User: The target is a bacterial nucleotide modification associated domain-containing protein.

Target sequence: MKKINEDKMTFMQDILGIQTDMGVEMLRAACECVQLFDTKQLDYGSSNIALGGEMGIAVRLQDKVSRMRNLLLKELKGDANVNHESLEDTFKDAANYGMIGLILKRGLWK

Starting binder: MKVIVDVVLNAVDKKGNLVQVEREEVVEKEDIEEAKEEAVEEAKELAIEYFGIDEDSESGEVIKEEDEYYFEGEYNASFFIDVFEKN

The predicted pose of the binder on its target:
């Protein structure tokens, strides 16, 4: 995943009017989510999401919440090897499904 | 090797309710990929039992995206499988 240059981050912060440290971290996370989305879009295209529509997004989000819970429980129990990148990717997927739902609602999903 | 197999199915039923079925097992398998392949077939059986998906119709068609699986048709259902090596 391409790391975003700090000068470009500062430029985006200025354009968006971001004033808080957490706003900066939110922007950084959002950029990482967009990078992941674009990679998956190249792999899978638009048709599967189009078939399921907004209700399909609800089902996909439920999958991601369930996976988050299961991964967190396994970390708490300590009885399994959990790949920490799996939880991070699950968070990004959930965020992206929320944004895809917005795109669907706006009628802009291919 | 000992592995933990999580199978989670999510769907919207005919009344519009979000419905979930979860199953977790500890099993002895040769490797993680074998455990995943077996779990996929078990998940299809669970979908038939709990969601009424007919595996012999087009609505039972499974579309794989990484380790997540989606059912085509009117049920709007999916499942995922995670396998962990047990400590």
């Amino acid at each position: 995943m391409k790391k975003i240059n700090e000068d470009k981050m500062t430029f985006m912060q200025d354009i968006l009017g971001i004033q808080t440290d957490m706003g900066v971290e939110m922007l950084r996370a959002a950029c990482e989510c967009v990078q992941l989305f674009d990679t998956k879009q190249l792999d899978y295209g638009s048709s599967n999401i189009a078939l399921g529509g907004e209700m399909g997004i609800a089902v996909r989000l439920q999958d991601k919440v369930s996976r988050m819970r299961n991964l967190l429980l396994k970390e708490l129990k300590g009885d399994a090897n959990v790949n920490h990148e799996s939880l991070e990717d699950t968070f990004k997927d959930a965020a992206n499904y929320g944004m895809i739902g917005l795109i669907l609602k706006r009628g802009l999903w291919k | 090797m000992k592995v933990i197999v999580d199978v989670v199915l999510n769907a919207v039923d005919k009344k519009g309710n979000l419905v979930q079925v979860e199953r977790e097992e500890v099993v002895e398998k040769e490797d993680i990929e074998e455990a995943k392949e077996e779990a996929v077939e078990e998940a299809k059986e669970l979908a038939i039992e709990y969601f009424g998906i007919d595996e012999d119709s087009e609505s039972g068609e499974v579309i794989k995206e990484e380790d997540e699986y989606y059912f085509e048709g009117e049920y709007n259902a999916s499942f995922f499988i995670d396998v962990f090596e047990k400590n």

All structures and binding outcomes here are a model's predictions, not measurements. What does N10W do to the binder?

Model: N10W is strongly disfavored by the calculation. N10, on the first strand, hydrogen-bonds to target Q62 and D63. With tryptophan, the binder has no reliable placement, perhaps because the bulky ring crowds this polar patch. The starting design remains the reference.

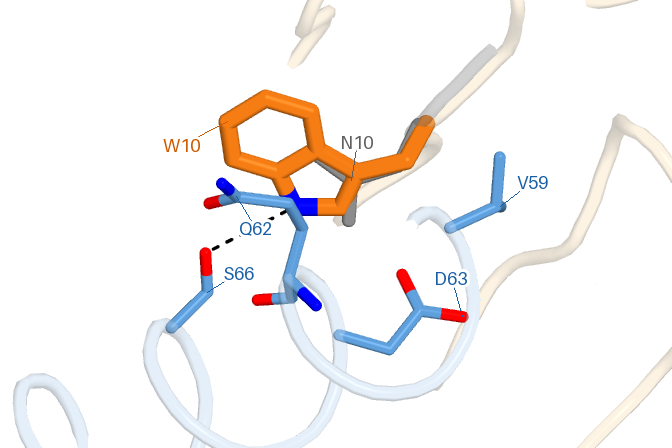
N10W near target V59, Q62, D63 and S66, with the old side chain gray, the new orange and target residues blue. Throughout, dashed lines are the polar contacts of just the one model drawn; the text goes by what most predictions agree on, which may be fewer bonds.

User: What about E68D?

Model: It is predicted to be helpful, and this design becomes the reference. On the fourth strand, the shorter acid keeps its salt bridges to target K64 and R67 and is no longer close to target D63. Reduced repulsion may explain the gain, although target D93 stays nearby.

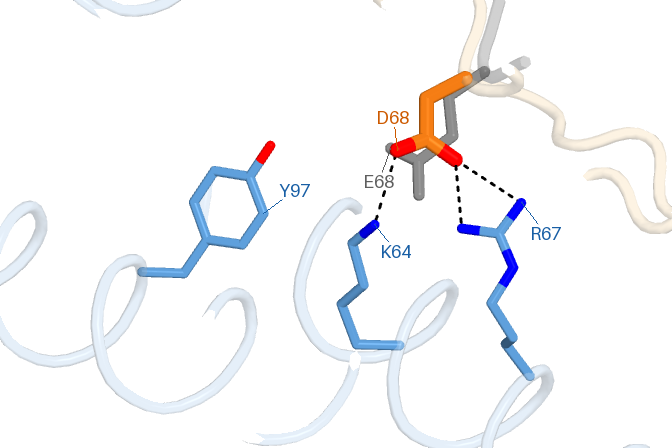
E68D with target K64, R67 and Y97.

User: And A11K, Q20S and N76Q?

Model: The calculation favors them, and all three carry forward. Loop residue Q76 still lies against target M55 and adds a hydrogen bond to the target's G52 backbone. S20 loses the bond to target S66, while position 11 still only grazes target V59. Glutamine's longer reach may help, but its effect is not isolated.

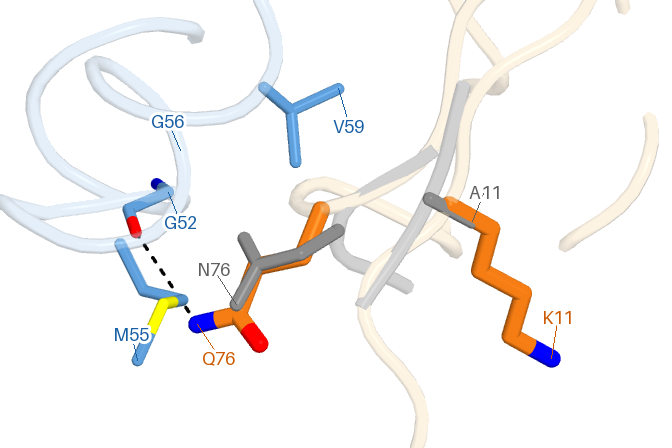
N76Q and A11K with target G52, M55, G56 and V59.

User: How do Q76I, S78V and F84Y fare?

Model: They are predicted to be very harmful, so the reference stands. I76 cannot make the hydrogen bond to target G52, and V78 puts a nonpolar group against target D63, where serine supplies a hydrogen bond. Y84 keeps the ring's contacts, making the lost polar bonds plausible causes.

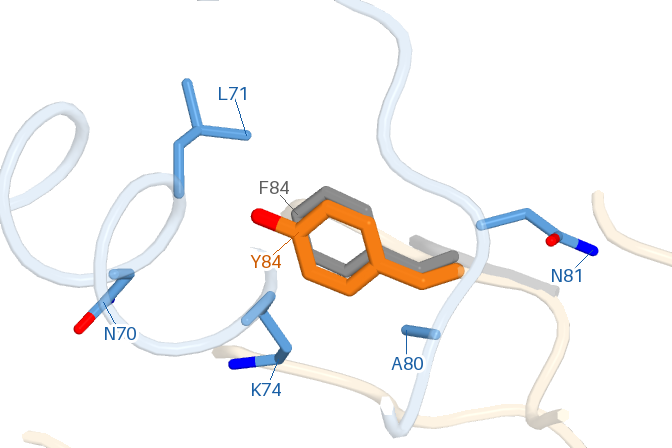
F84Y with target N70, L71, K74, A80 and N81.

User: What happens with E66Y and A77P?

Model: The pair is heavily disfavored and is dropped. Loop residue Y66 trades a salt bridge with target K40 for broader contact with target K40, Y44, D93 and Y97. That trade may be costly, or proline may distort the fifth strand.

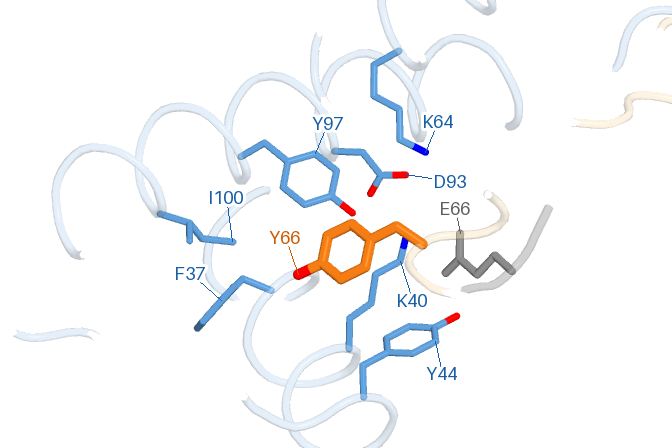
E66Y, with the old binder overlaid on the new pose, near target F37, K40, Y44, K64, D93, Y97 and I100.

User: And A77V?

Model: It is predicted to be harmful and is not kept. Alanine only brushes target V59, and valine makes no lasting contact, so the contacts leave the decline unexplained.

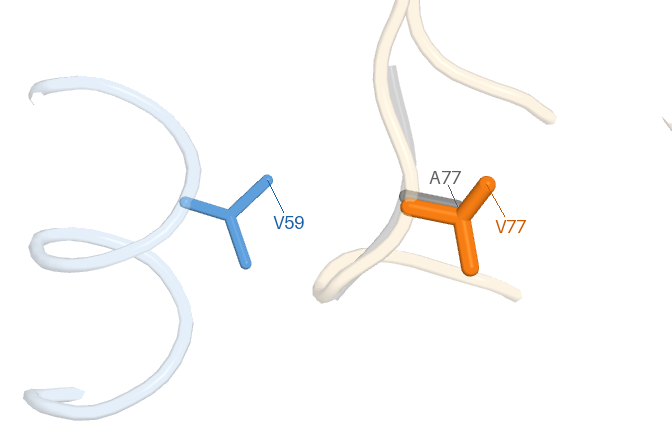
A77V with target V59.

User: What does K64E do?

Model: It is predicted to be harmless but brings no gain, leaving the reference unchanged. This third-strand lysine hardly reaches target Y44, and glutamate has no stable partner, which may explain why reversing the charge is tolerated.

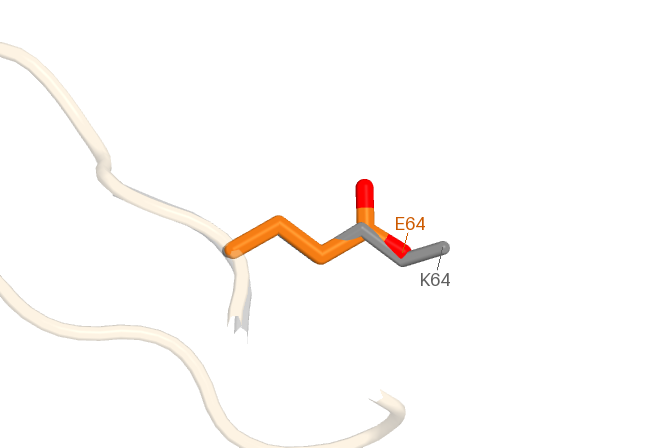
K64E, with no target residue close enough to draw.

User: What about V12K, E24W and F84Y?

Model: The calculation strongly disfavors this design, which has no dependable binding pose and is discarded. V12K puts charge where valine meets the hydrophobic target residues M55 and V59, while E24W removes the acid paired with target K74. Either could matter, as could the hydroxyl added at 84.

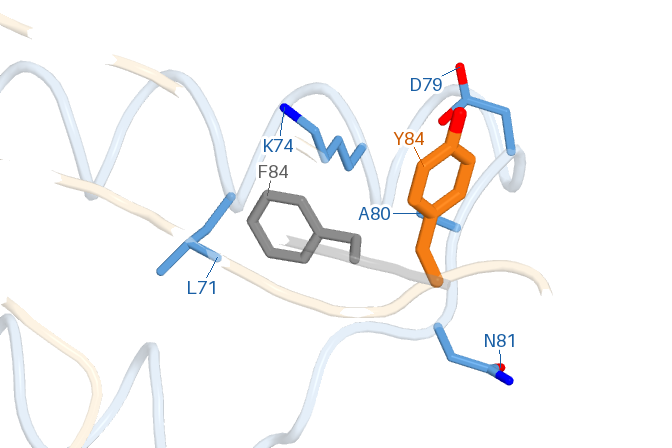
F84Y, overlaid on the earlier pose, with target L71, K74, D79, A80 and N81.

User: How about E65R and F80I?

Model: Together they are predicted to be helpful, giving a new reference. On the fifth strand, I80 keeps phenylalanine's contacts with target D63, S66 and R67, while binder D6, V8 and L18 gain packing against target N70, S66 and A58, respectively. R65 still rests on target Y44, despite lying near the positive target R60. A smaller residue at 80 may let the sheet settle closer, though neither change is tested alone.

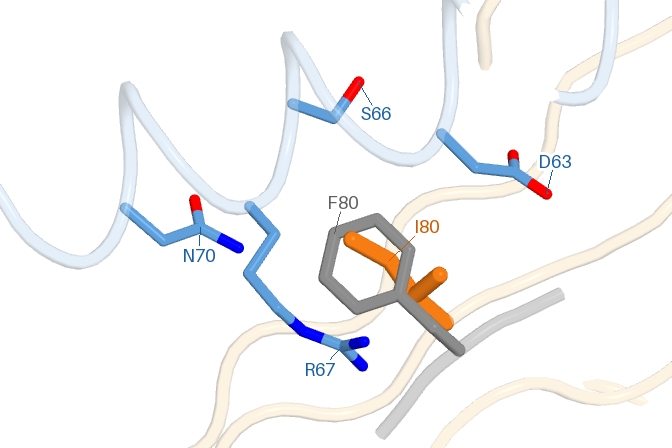
F80I with target D63, S66, R67 and N70.

User: And K11G with R65E?

Model: This pair is strongly disfavored, so K11 and R65 stay. E65 forms a salt bridge with target R60, but binder V12 and L18 lose contact with target V59 and A58, respectively. Glycine may loosen the first strand enough to outweigh the charge pairing.

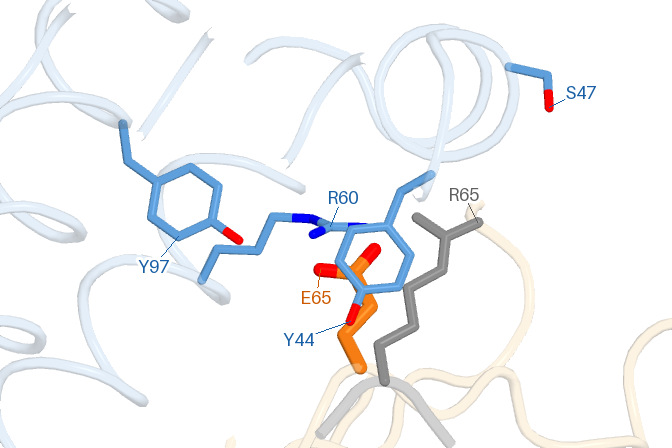
R65E with target Y44, S47, R60 and Y97.

User: What comes of R65S, Y75R and D82T?

Model: They are predicted to be very harmful, leaving the binder's position uncertain. In the reference, which stands, R65 contacts target Y44, Y75 covers target N48 and L51, and D82 bonds to target R67 and N70. The effects of replacing them cannot be separated.

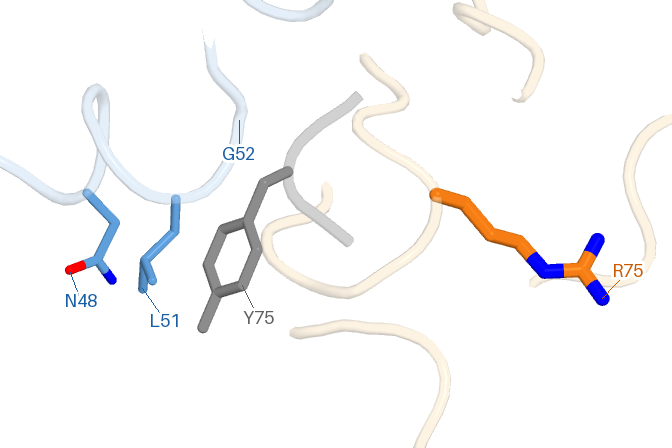
Y75R, overlaid on the earlier pose, with target N48, L51 and G52.

User: What about D67Y, Y75E and Q76Y?

Model: The calculation disfavors these loop changes by a wide margin, and none is kept. Y67 preserves the backbone hydrogen bond to target R67. However, E75 gives up the ring's packing against target N48 and L51, and Y76 loses the hydrogen bond to target G52, both plausible costs.

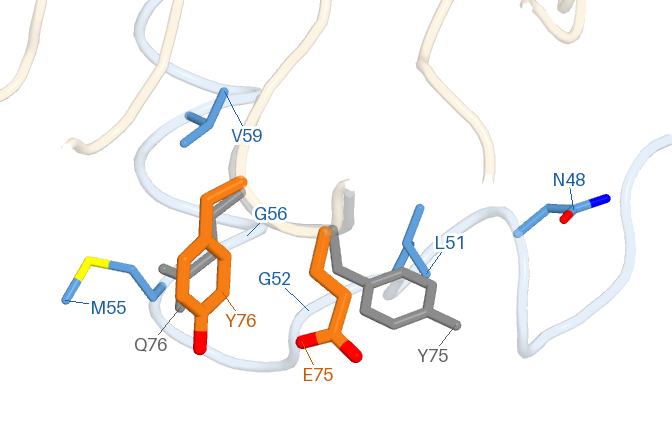
Q76Y and Y75E with target N48, L51, G52, M55, G56 and V59.

User: How do E22F and E66I fare?

Model: They are predicted to be very harmful, with no trustworthy pose, so the reference holds. E22 and E66 form salt bridges with target R69 and K40, respectively, which hydrophobic replacements cannot make.

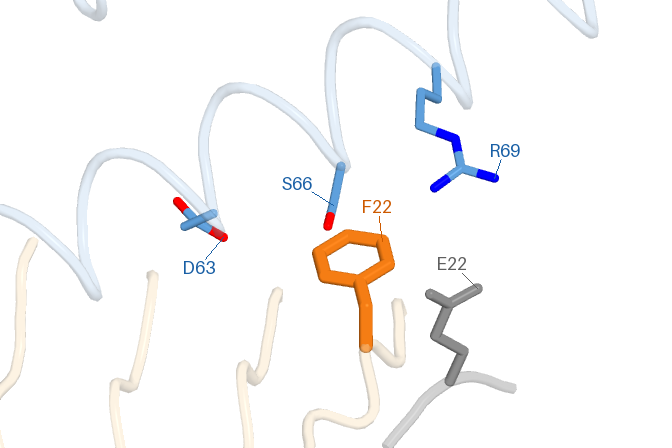
E22F with target D63, S66 and R69.

User: And E24N, Y75F and Q76N?

Model: This design is strongly disfavored and set aside. It removes the charge facing target K74, takes the hydroxyl off Y75 and shortens the side chain that reaches target G52. No reliable pose emerges to show which matters.

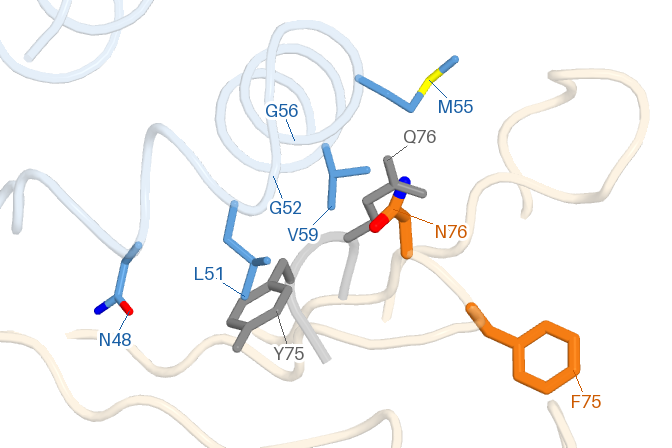
Q76N and Y75F with target N48, L51, G52, M55, G56 and V59.

User: What about E72Q, Q76N and E85S?

Model: These are predicted to be very harmful and do not carry forward. N76 contacts target M55 but misses the bond to target G52, and binder D68 loses its salt bridge to target R67. Q72 has no persistent contact, and a new backbone bond from S85 to target N81 apparently fails to compensate.

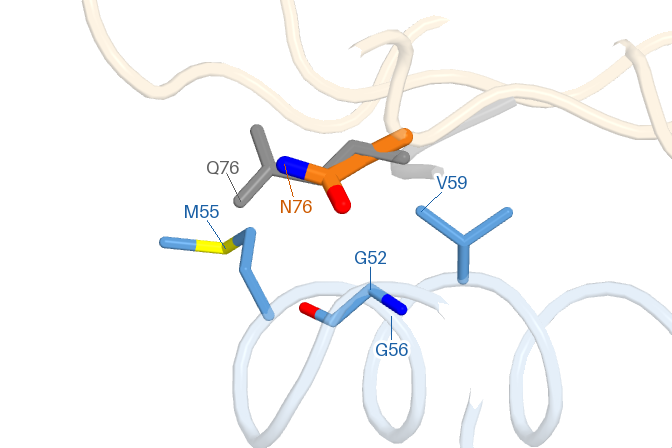
Q76N with target G52, M55, G56 and V59.

User: What does E72F do?

Model: The calculation strongly disfavors it and cannot place the binder with confidence, so E72 stays. This loop glutamate only skims target N48, so its contacts do not explain the loss.

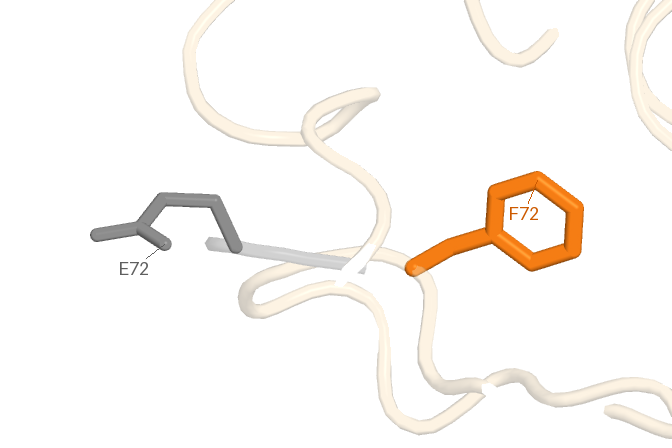
E72F, overlaid on the earlier pose, with no target residue close enough to draw.

User: And I4A, R65K and Y70Q?

Model: The combination is predicted to be very harmful and is dropped. A4 loses most of isoleucine's contact with target K74 and D79, and K65 no longer rests on target Y44. Q70 stays against target R60 but lacks the hydrogen bond to target Y97. These losses may add up.

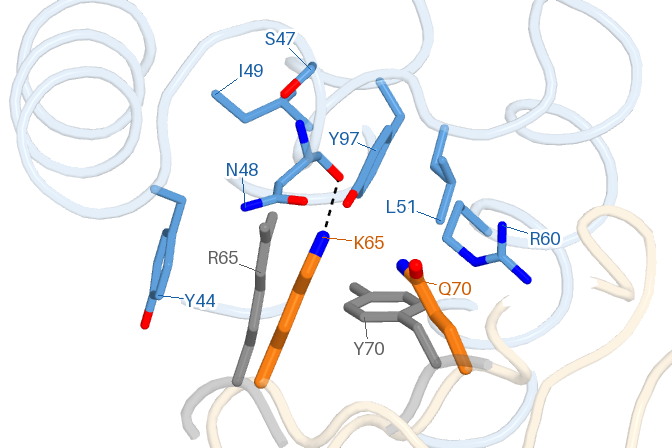
R65K and Y70Q with target Y44, S47, N48, I49, L51, R60 and Y97.

User: Which design is best overall, and what does this target want?

Model: The design carrying A11K, Q20S, E65R, E68D, N76Q and F80I is best. It is strongly favored over the start and has a confidently predicted interface.

Final binder: MKVIVDVVLNKVDKKGNLVSVEREEVVEKEDIEEAKEEAVEEAKELAIEYFGIDEDSESGEVIKREDDYYFEGEYQASFIIDVFEKN

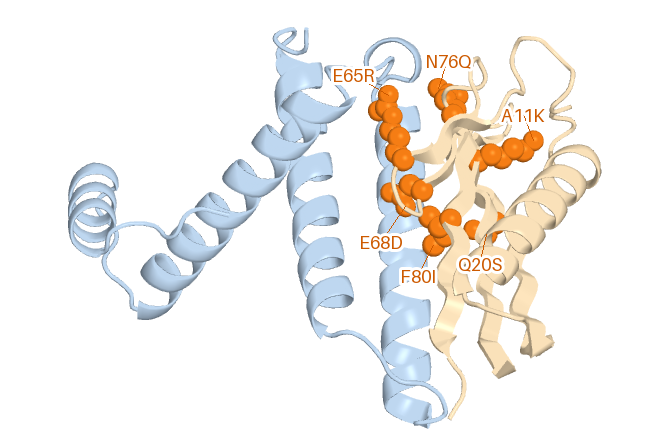
The final complex, with the target pale blue, the binder pale orange and side chains that differ from the start as orange spheres.

The predictions favor a sheet that meets the target's basic helical face with acids: D6 and E24 for target K74, E22 for target R69, E66 for target K40, and D68 and D82 for target R67. Aspartate over glutamate at 68 is the only gain traced to a single change.

They also favor compact polar residues at 10 and 78 facing target D63, and glutamine at 76 reaching the target's G52 backbone. Aliphatic residues at 4, 8, 12, 18 and 80 and rings at 70, 75 and 84 supply packing. Most of these preferences are inferred from contacts and grouped changes.

Taken singly, tryptophan at 10, phenylalanine at 72 and, less severely, valine at 77 are disfavored. The grouped changes also caution against putting glycine or proline in strands and replacing paired acids with hydrophobic residues.